Side-chain edits to a minibinder against serine acetyltransferase

The surface covered by the binder, on a serine acetyltransferase from Chitinophagaceae, consisted mostly of loops, with short stretches of helix and strand. It presented a mixture of charged, polar and hydrophobic side chains.

Target sequence, possibly a single domain of the enzyme: MRKIVIAGAGGFAKEVYLTIEDINRIEPRWDFWGFFDDDLEKGKFFMDFKIKGKISDINQIDEEIDVIIAAGKSQNIHSIREQLCSDKLDFPNLIHPSSQFLHFKSLTIGVGNIIQPLSSLSADNKIGNYNVFNAGVRIGHDTIIGNFNTFATSTLISGGVEIGDGNDFGMNSGVIQYKKVGNHNIIGPMSVLFKSVKDYGHYMGVPALPTGI

Starting minibinder, 66 residues: MKKRLPRTSFIVQAGGQRRVFYLETEEELTEDEKRRILRGVAEVWSADLRLREAAVLERALELAAQ

Here is the predicted structure of the unmutated complex.
């Protein structure tokens, strides 16, 4: 079995750990070596494990090791990834056993993605790197997703959507078909984009409109 | 100093089941290589769902080389 650590020890890290356990229960794959976190001190307990050190201490591990970046916001995922520079690290996709892939033959997917329980991908999806698809996320046909995006629980992305990098989608948010979402946007909870949006916007409501928040 | 080997995820569904296969290679796979290996993985695993990952990947690589 390969060794794995979790970078981060917040609430989402608990779910990431439980996904690793669900995978191992079906097909033994990972030997869990612990959590690294910048806020919890080394030796403090988290989920019955002692925190092993700060996230950058992962670079000091003198073995080949798999790393899962367990952060719920795009900026934090990106920041953690930038800290991790050892040649011994690998960033596998973490894919919950209950996820569905309606047409797996047409799927392309990069590395470091997390796909949580009951999420689904469709046909002709192209997924980049370090995206988080939380529980119950659905991605429609022909949708293309870049890097470092987060899709909170029950986010619904319609068909033919293009999503760039670094976007955060709130719980139960959505995008209607054939729209483009640029980079570094924040879509609020329960909010649905009816129009394409560019970069660094904040949107809330149905239809989602720019906000100053 | 040894660098990590590239690793590709292959997601396959067969017989109402879903499985993820992880393949290490000496060099990063091209998109064409990924498609050929994916097809081989799907064919081998769908023929016997009880096969271990290593057995499926080994046979799939043989098929992709043809």
């Amino acid at each position: 079995m390969r060794k794995i650590v979790i970078a981060g020890a917040g609430g989402f890290a608990k779910e990431v750990y439980l996904t690793i356990e669900d995978i191992n229960r079906i097909e033994p794959r990972w030997d869990f070596w612990g959590f690294f976190d910048d806020d919890l001190e080394k030796g403090k307990f988290f989920m019955d494990f002692k925190i092993k050190g700060k996230i950058s201490d992962i670079n000091q591990i003198d073995e080949e090791i798999d790393v899962i970046i367990a952060a719920g916001k795009s900026q934090n995922i990106h920041s953690i990834r930038e800290q991790l520079c050892s040649d011994k690290l690998d960033f596998p996709n973490l894919i919950h056993p209950s996820s569905q892939f309606l047409h797996f033959k047409s799927l392309t997917i990069g590395v470091g993605n997390i796909i949580q329980p009951l999420s689904s991908l469709s046909a002709d999806n192209k997924i980049g790197n370090y995206n988080v698809f939380n529980a119950g996320v659905r991605i429609g046909h022909d949708t293309i997703i870049g890097n470092f995006n987060t899709f909170a629980t029950s986010t619904l992305i319609s068909g033919g959507v293009e999503i760039g990098d670094g976007n955060d989608f709130g719980m139960n948010s959505g995008v209607i078909q054939y729209k483009k979402v640029g980079n570094h946007n924040i879509i609020g909870p329960m909010s649905v984009l009816f129009k394409s949006v560019k970069d660094y916007g904040h949107y809330m409501g149905v239809p989602a409109l720019p906000t100053g928040i | 100093m040894k660098k990590r080997l590239p690793r590709t995820s292959f997601i396959v569904q067969a017989g109402g089941q879903r499985r993820v296969f992880y393949l290490e290679t000496e060099e990063e796979l091209t998109e064409d290589e990924k498609r050929r290996i994916l097809r081989g993985v799907a064919e081998v695993w769908s023929a016997d769902l009880r096969l271990r990952e290593a057995a499926v990947l080994e046979r799939a690589l043989e098929l992709a080389a043809q």

All structures and outcomes below were computed rather than measured, so real binding may differ. Each round applied edits to the current lead, meaning the best binder design up to that point.

In round 1, Lys2Arg/Arg18Thr was predicted to bind better than the start and became the current lead. The start could not be placed reliably on the target, but this variant could. Thr18, in the binder's second strand, hydrogen-bonded to the backbone of target Ser99 and rested against Phe101, a setting suited to a short side chain bearing both hydroxyl and methyl groups. The binder's Arg2, in a loop, only grazed target Asp87 and Lys88. The two contributions could not be separated.

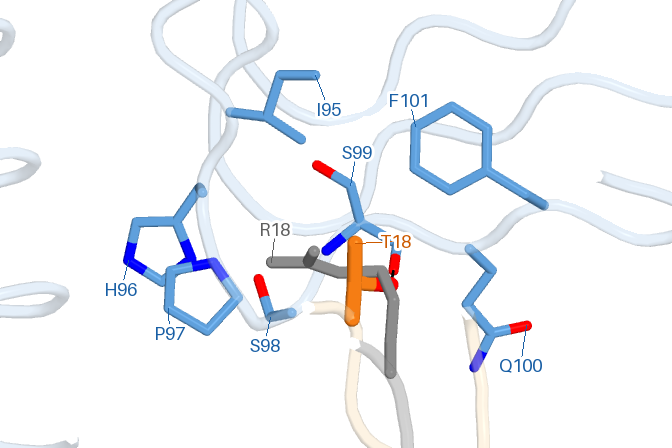
Arg18Thr near target Ser99 and Phe101, with the old side chain gray, the new one orange and target residues blue. The close-ups each come from a single predicted structure, whose polar contacts are dashed; the text follows the consensus of the predictions, so the two can differ.

Round 2 tried Ile11Gly/Glu53Asn, which was expected to reduce affinity sharply. In the current lead, first-strand Ile11 nestled against target Ile95, Phe101 and Ile109, while Glu53 in the second helix formed a salt bridge with target Arg29. Removing a hydrophobic side chain and a charge together may explain why no dependable binding pose remained.

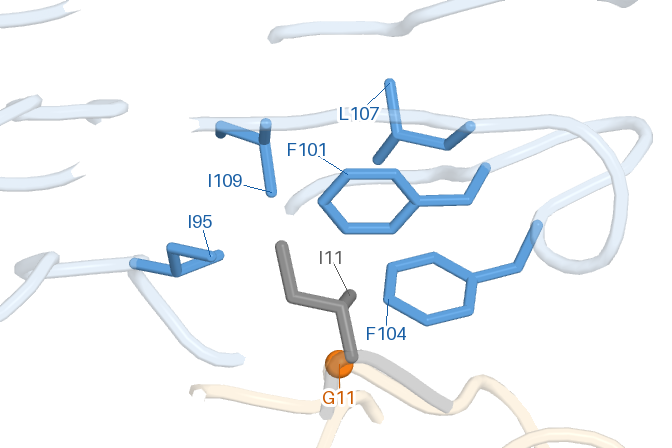
Ile11Gly beside target Ile95, Phe101 and Ile109.

Gln13Asn/Ala42Arg, in round 3, underperformed badly in silico. The binder's Gln13 had reached from the first strand to hydrogen-bond with the backbone of target Phe101, and Ala42 in the first helix had sat against target Phe104. The variant's placement was uncertain, perhaps because asparagine had less reach or arginine crowded the ring.

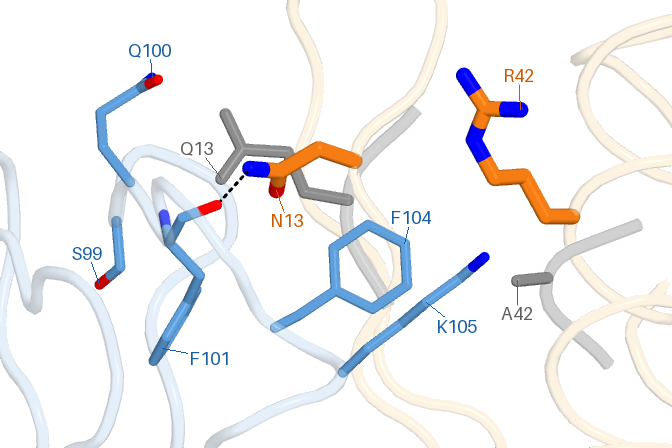
Gln13Asn/Ala42Arg with target Gln100, Phe101 and Phe104.

Round 4 introduced Arg4Trp/Val12Tyr and was predicted to weaken binding greatly. The binder's loop residue Arg4 had formed salt bridges with target Glu64 and Asp66, which tryptophan could not replace. First-strand Val12 had touched target Phe104, where tyrosine may have been too large. No reliable complex emerged.

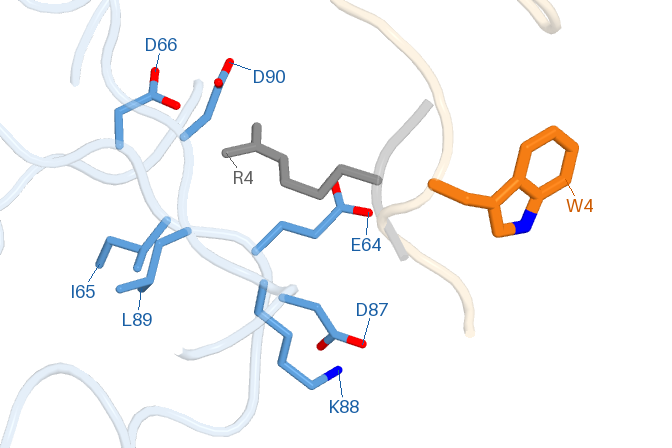
Arg4Trp, overlaid on the earlier design's pose, near target Glu64, Asp66 and Asp90.

In round 5, Ile11Phe/Thr18Met was computed to be highly unfavorable. Both original binder residues had contacted target Phe101, so two bulkier replacements may have overfilled the space around it. Methionine also lacked a hydroxyl to offer the backbone of target Ser99. The binder no longer had a well-defined position.

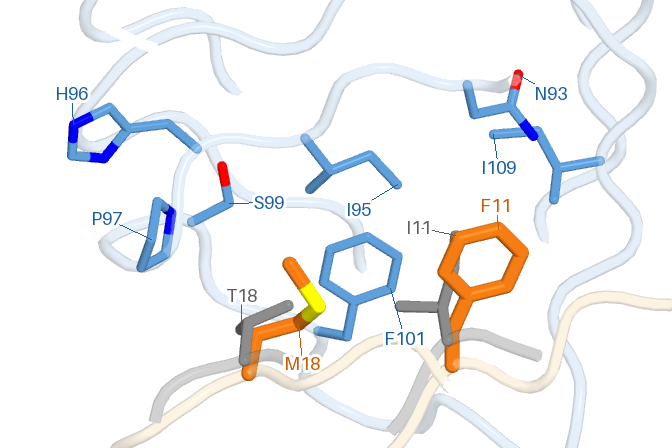
Ile11Phe/Thr18Met around target Ile95, Ser99 and Phe101.

The round 6 variant, Arg4Tyr/Ile11Arg, was predicted to bind far worse. It removed a positive charge from beside the target's acidic residues and introduced one where the binder had met hydrophobic target Ile95, Phe101 and Ile109. Burying an unpaired charge is generally costly, though the modelled complex was too uncertain to confirm that explanation.

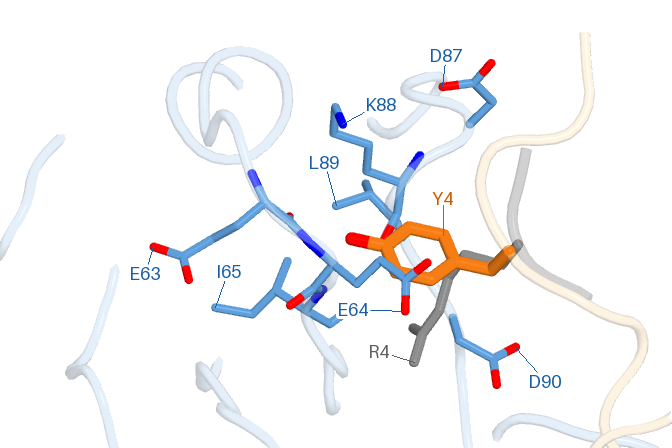
Arg4Tyr, superimposed on the earlier design's pose, near target Glu64, Lys88 and Asp90.

Round 7 tested Ile11Met/Gln13Val, which was expected to reduce affinity severely. Methionine kept binder position 11 hydrophobic but exchanged a branched shape for a flexible one. Valine had no polar side-chain group to bond with the backbone of target Phe101. Either change could have cost the binder its defined pose.

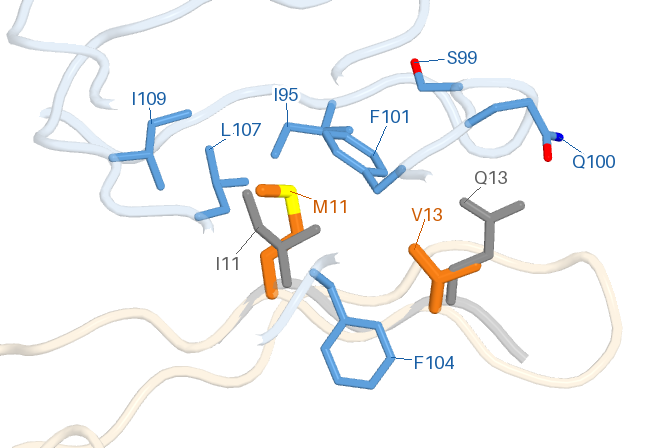
Ile11Met/Gln13Val alongside target Ile95, Gln100 and Phe101.

In round 8, Ser9Gln/Glu53Ser outperformed the current lead in silico, and both edits were carried forward. First-strand Ser9 had hydrogen-bonded to target Asn93. The longer glutamine kept that link, added one to the same residue's backbone and leaned on target Pro92. Ser53 traded the salt bridge with target Arg29 for hydrogen bonds to Arg29 and Glu27, possibly easing repulsion from the latter. The gain came even though binder Arg4 lost contacts, including its salt bridge to target Asp66.

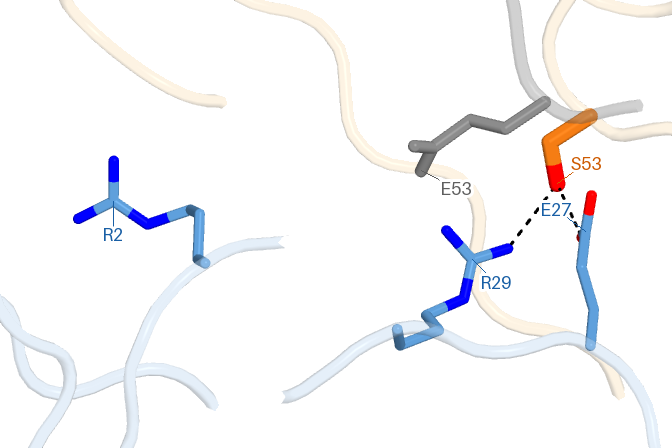
Glu53Ser next to target Glu27 and Arg29.

Val12Glu/Tyr22Ala followed in round 9 and was computed to be strongly unfavorable. Glutamate put a charge where binder Val12 had met target Phe104, and alanine removed the second-strand ring that had lain against target Arg29 and Trp30. Lost nonpolar packing plausibly explained why the variant could not be positioned with confidence.

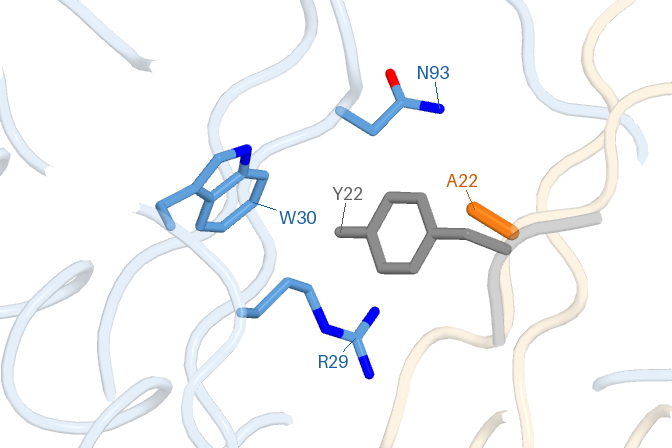
Tyr22Ala near target Arg29 and Trp30.

Round 10 made the single edit Arg39Asp, which was predicted to strengthen binding and was kept. Arg39, in the binder's first helix, had made no lasting contact, whereas aspartate formed a salt bridge with target Lys105. Binder Leu38 also settled against that lysine, and new hydrogen bonds joined binder Gly16 to target Gln100 and binder Arg4 to target Leu89. Here the credit belonged to one edit, probably because it gave the lysine an opposite charge.

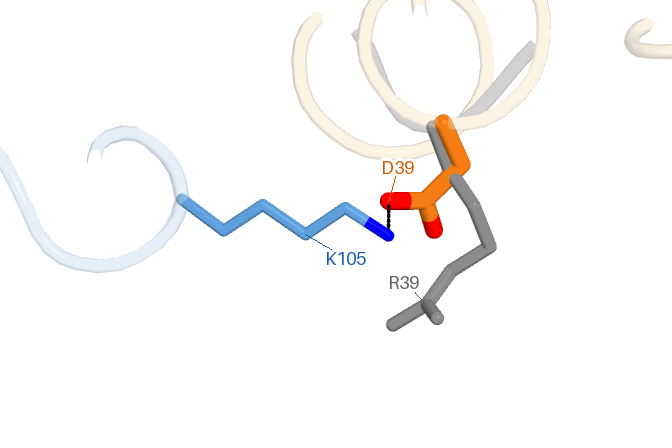
Arg39Asp with target Lys105.

In round 11, Gln9Ser/Gln13Thr was expected to enhance affinity and became the current lead. Binder position 9 returned to serine, now without a stable contact. Thr13 kept the hydrogen bond to the backbone of target Phe101 and packed against that residue, while giving up glutamine's hydrogen bond to target Gln100 and contact with Phe104. The backbones of binder Thr18 and Val20 gained hydrogen bonds to target Pro97 and Arg29, respectively, suggesting that the strands sat more snugly.

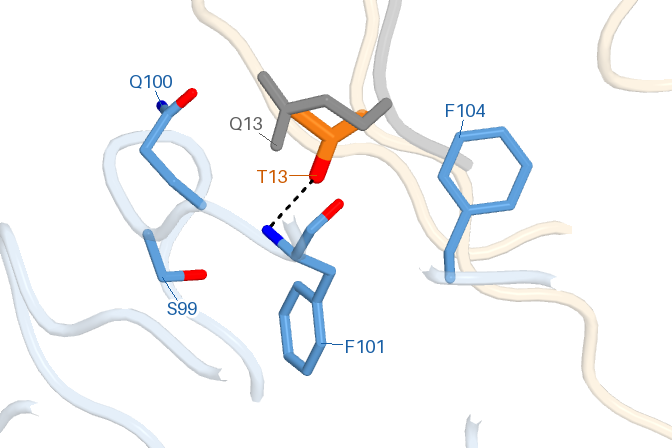
Gln13Thr among target Gln100, Phe101 and Phe104.

Round 12 combined Ile11Met/Arg19Glu and was predicted to bind much worse. Binder Ile11 had fitted against target Ile95 and Phe101, while second-strand Arg19 had only brushed target Ile26, Glu27 and Arg29. Methionine may have fitted poorly, or glutamate may have repelled target Glu27, but there was no trustworthy pose to distinguish these possibilities.

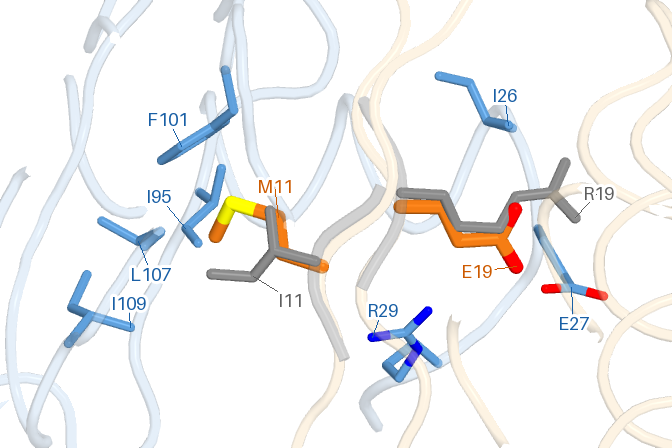
Ile11Met/Arg19Glu, laid over the earlier design's pose, with target Glu27, Arg29, Ile95 and Phe101.

With Arg7Asp/Thr13Asn, round 13 underperformed by a wide margin in silico. First-strand Arg7 had formed a salt bridge with target Asp66, despite lying near target Arg2. Aspartate instead sat close to the like charge of target Asp90, a probable penalty. Asn13 still bonded to the backbone of target Phe101, but the backbone hydrogen bonds from binder Gly16 and Thr18 to target Gln100 and Pro97 disappeared.

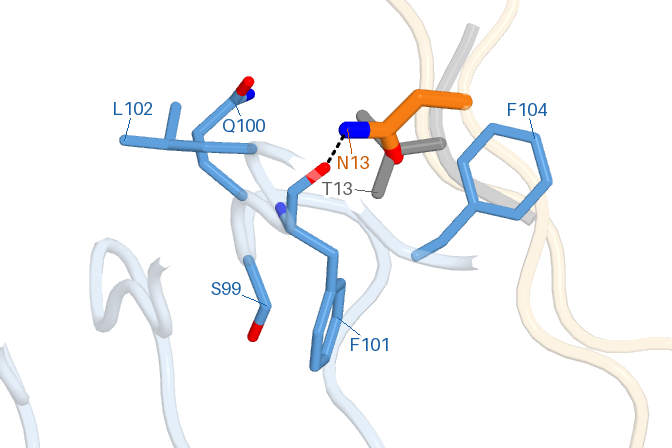
Thr13Asn beside target Gln100, Phe101 and Phe104.

In round 14, Arg19Tyr/Tyr22Trp was predicted to weaken binding substantially. Binder Arg19 had made only marginal contact, and Tyr22 had rested on target Arg29. The added aromatic bulk may have been hard to accommodate, though the earlier contacts did not explain why the placement became unreliable.

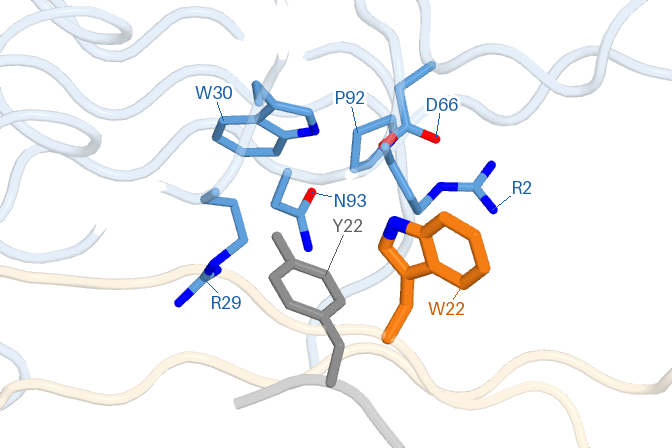
Tyr22Trp, overlaid on the earlier design's pose, near target Arg29, Trp30 and Asn93.

Round 15 brought Arg4Lys/Ile11Asn, computed to be very unfavorable. By then, binder Arg4 paired with target Asp90 and hydrogen-bonded to the backbones of Asp87 and Leu89. Lysine preserved the charge but lacked arginine's broad array of hydrogen-bond donors. Asparagine was polar where target Ile95 and Phe101 offered a hydrophobic surface. No convincing complex resulted.

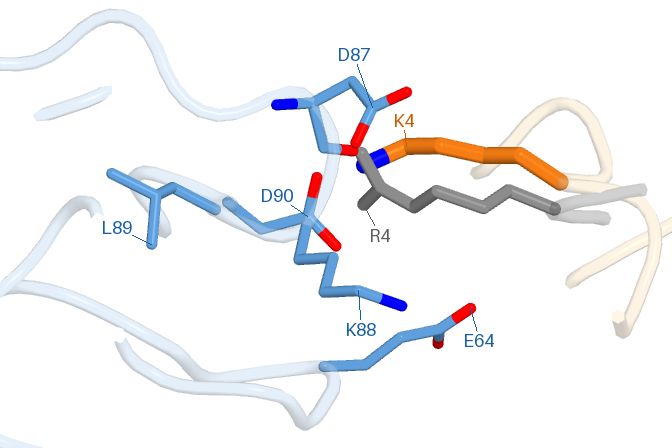
Arg4Lys, placed on the earlier design's pose, with target Asp87, Leu89 and Asp90.

Gly16Phe/Ser53Arg, in round 16, left predicted binding about unchanged and was not adopted. Arg53 added a salt bridge and packing with target Glu27. However, Phe16 merely skimmed target Gln100, to which the loop glycine had hydrogen-bonded, and binder Arg7 and Val20 lost their links to target Asp66 and Arg29. Gains and losses may have cancelled.

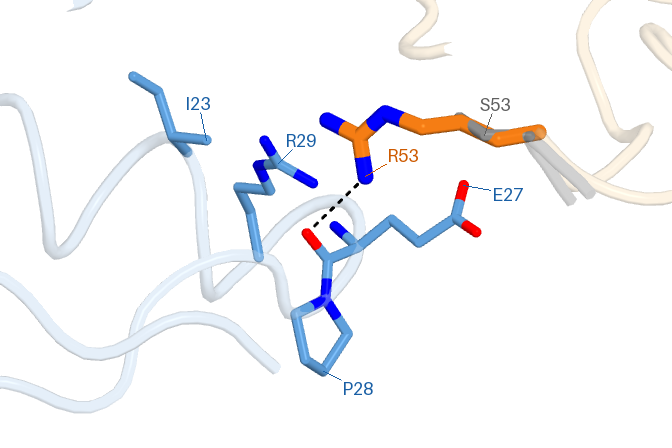
Ser53Arg near target Glu27, Pro28 and Arg29.

In round 17, Arg7Glu/Leu38Pro was expected to reduce affinity greatly. Glutamate reversed a binder charge that had paired with target Asp66. Proline replaced a leucine lying against target Phe104 and Lys105, and may also have distorted the binder's first helix. The variant's position on the target was left unresolved.

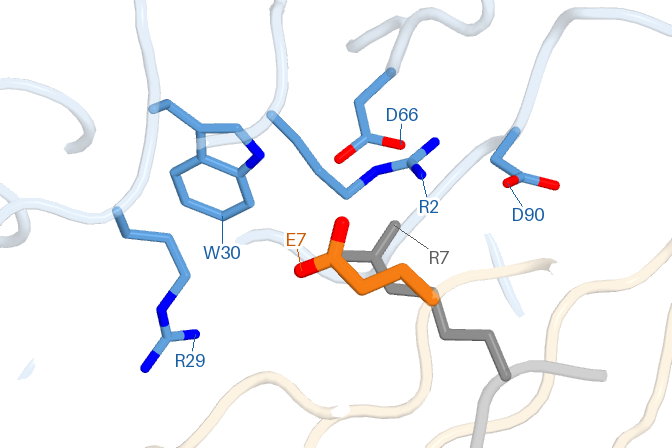
Arg7Glu, superimposed on the earlier design's pose, near target Arg2, Asp66 and Asp90.

Round 18 tested Arg7Tyr/Thr13Arg, which was predicted to bind far worse. Tyr7 hydrogen-bonded to target Arg2 and touched Asp90 and Pro92, but the salt bridge to Asp66 was gone. Arg13 lay against target Phe101 and Phe104 without threonine's hydrogen bond, and binder Gly16 lost its bond to target Gln100. The new contacts apparently did not compensate.

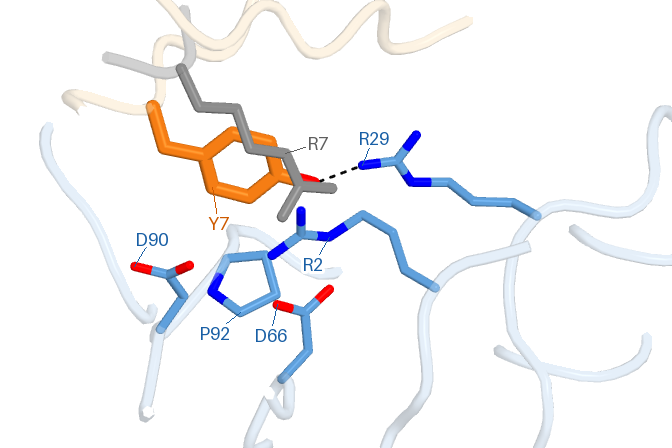
Arg7Tyr among target Arg2, Asp66, Asp90 and Pro92.

The best design overall was the round 11 variant, which differed from the start by Lys2Arg/Gln13Thr/Arg18Thr/Arg39Asp/Glu53Ser. It was predicted to bind far better than the start, with a confidently modelled interface.

Its sequence: MRKRLPRTSFIVTAGGQTRVFYLETEEELTEDEKRRILDGVAEVWSADLRLRSAAVLERALELAAQ

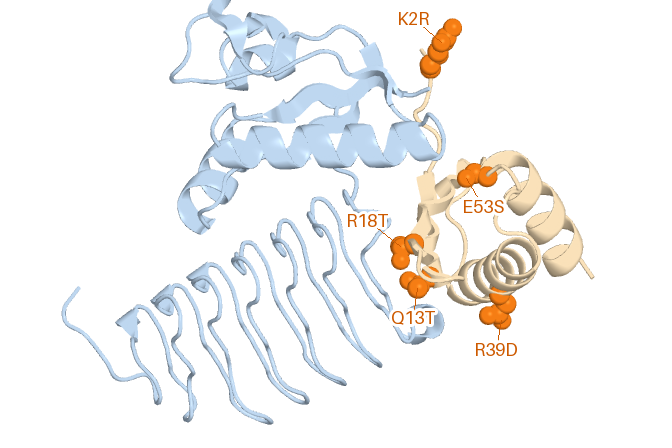
The whole final complex, with the target pale blue, the binder pale orange and side chains that differ from the start as orange spheres.

Taken together, the predictions favored a binder that covered target Ile95, Phe101 and Phe104 with aliphatic side chains: Ile11, Val12 and Val20 on the strands, and Leu38 and Ala42 on the first helix. Beside these, they favored threonines at binder positions 13 and 18, able both to pack against target Phe101 and to hydrogen-bond with the target's backbone.

Around that core, the preferred design placed Asp39 opposite target Lys105, the only edit tested alone. It kept Arg4 and Arg7 facing the target's acidic Glu64, Asp66 and Asp90, and Tyr22 against target Arg29. At binder position 53, the predictions leaned toward a hydrogen-bond donor for target Glu27, with serine retained and arginine apparently tolerated.

The predictions argued against replacing binder Ile11, even with another hydrophobic residue, and against giving up Arg4, Arg7 or Tyr22. They also disfavored bulk or charge at positions 12 and 42, asparagine, valine or arginine at 13, and proline at 38. Each of these cautions came from paired edits, so the cost of any single change remained an inference.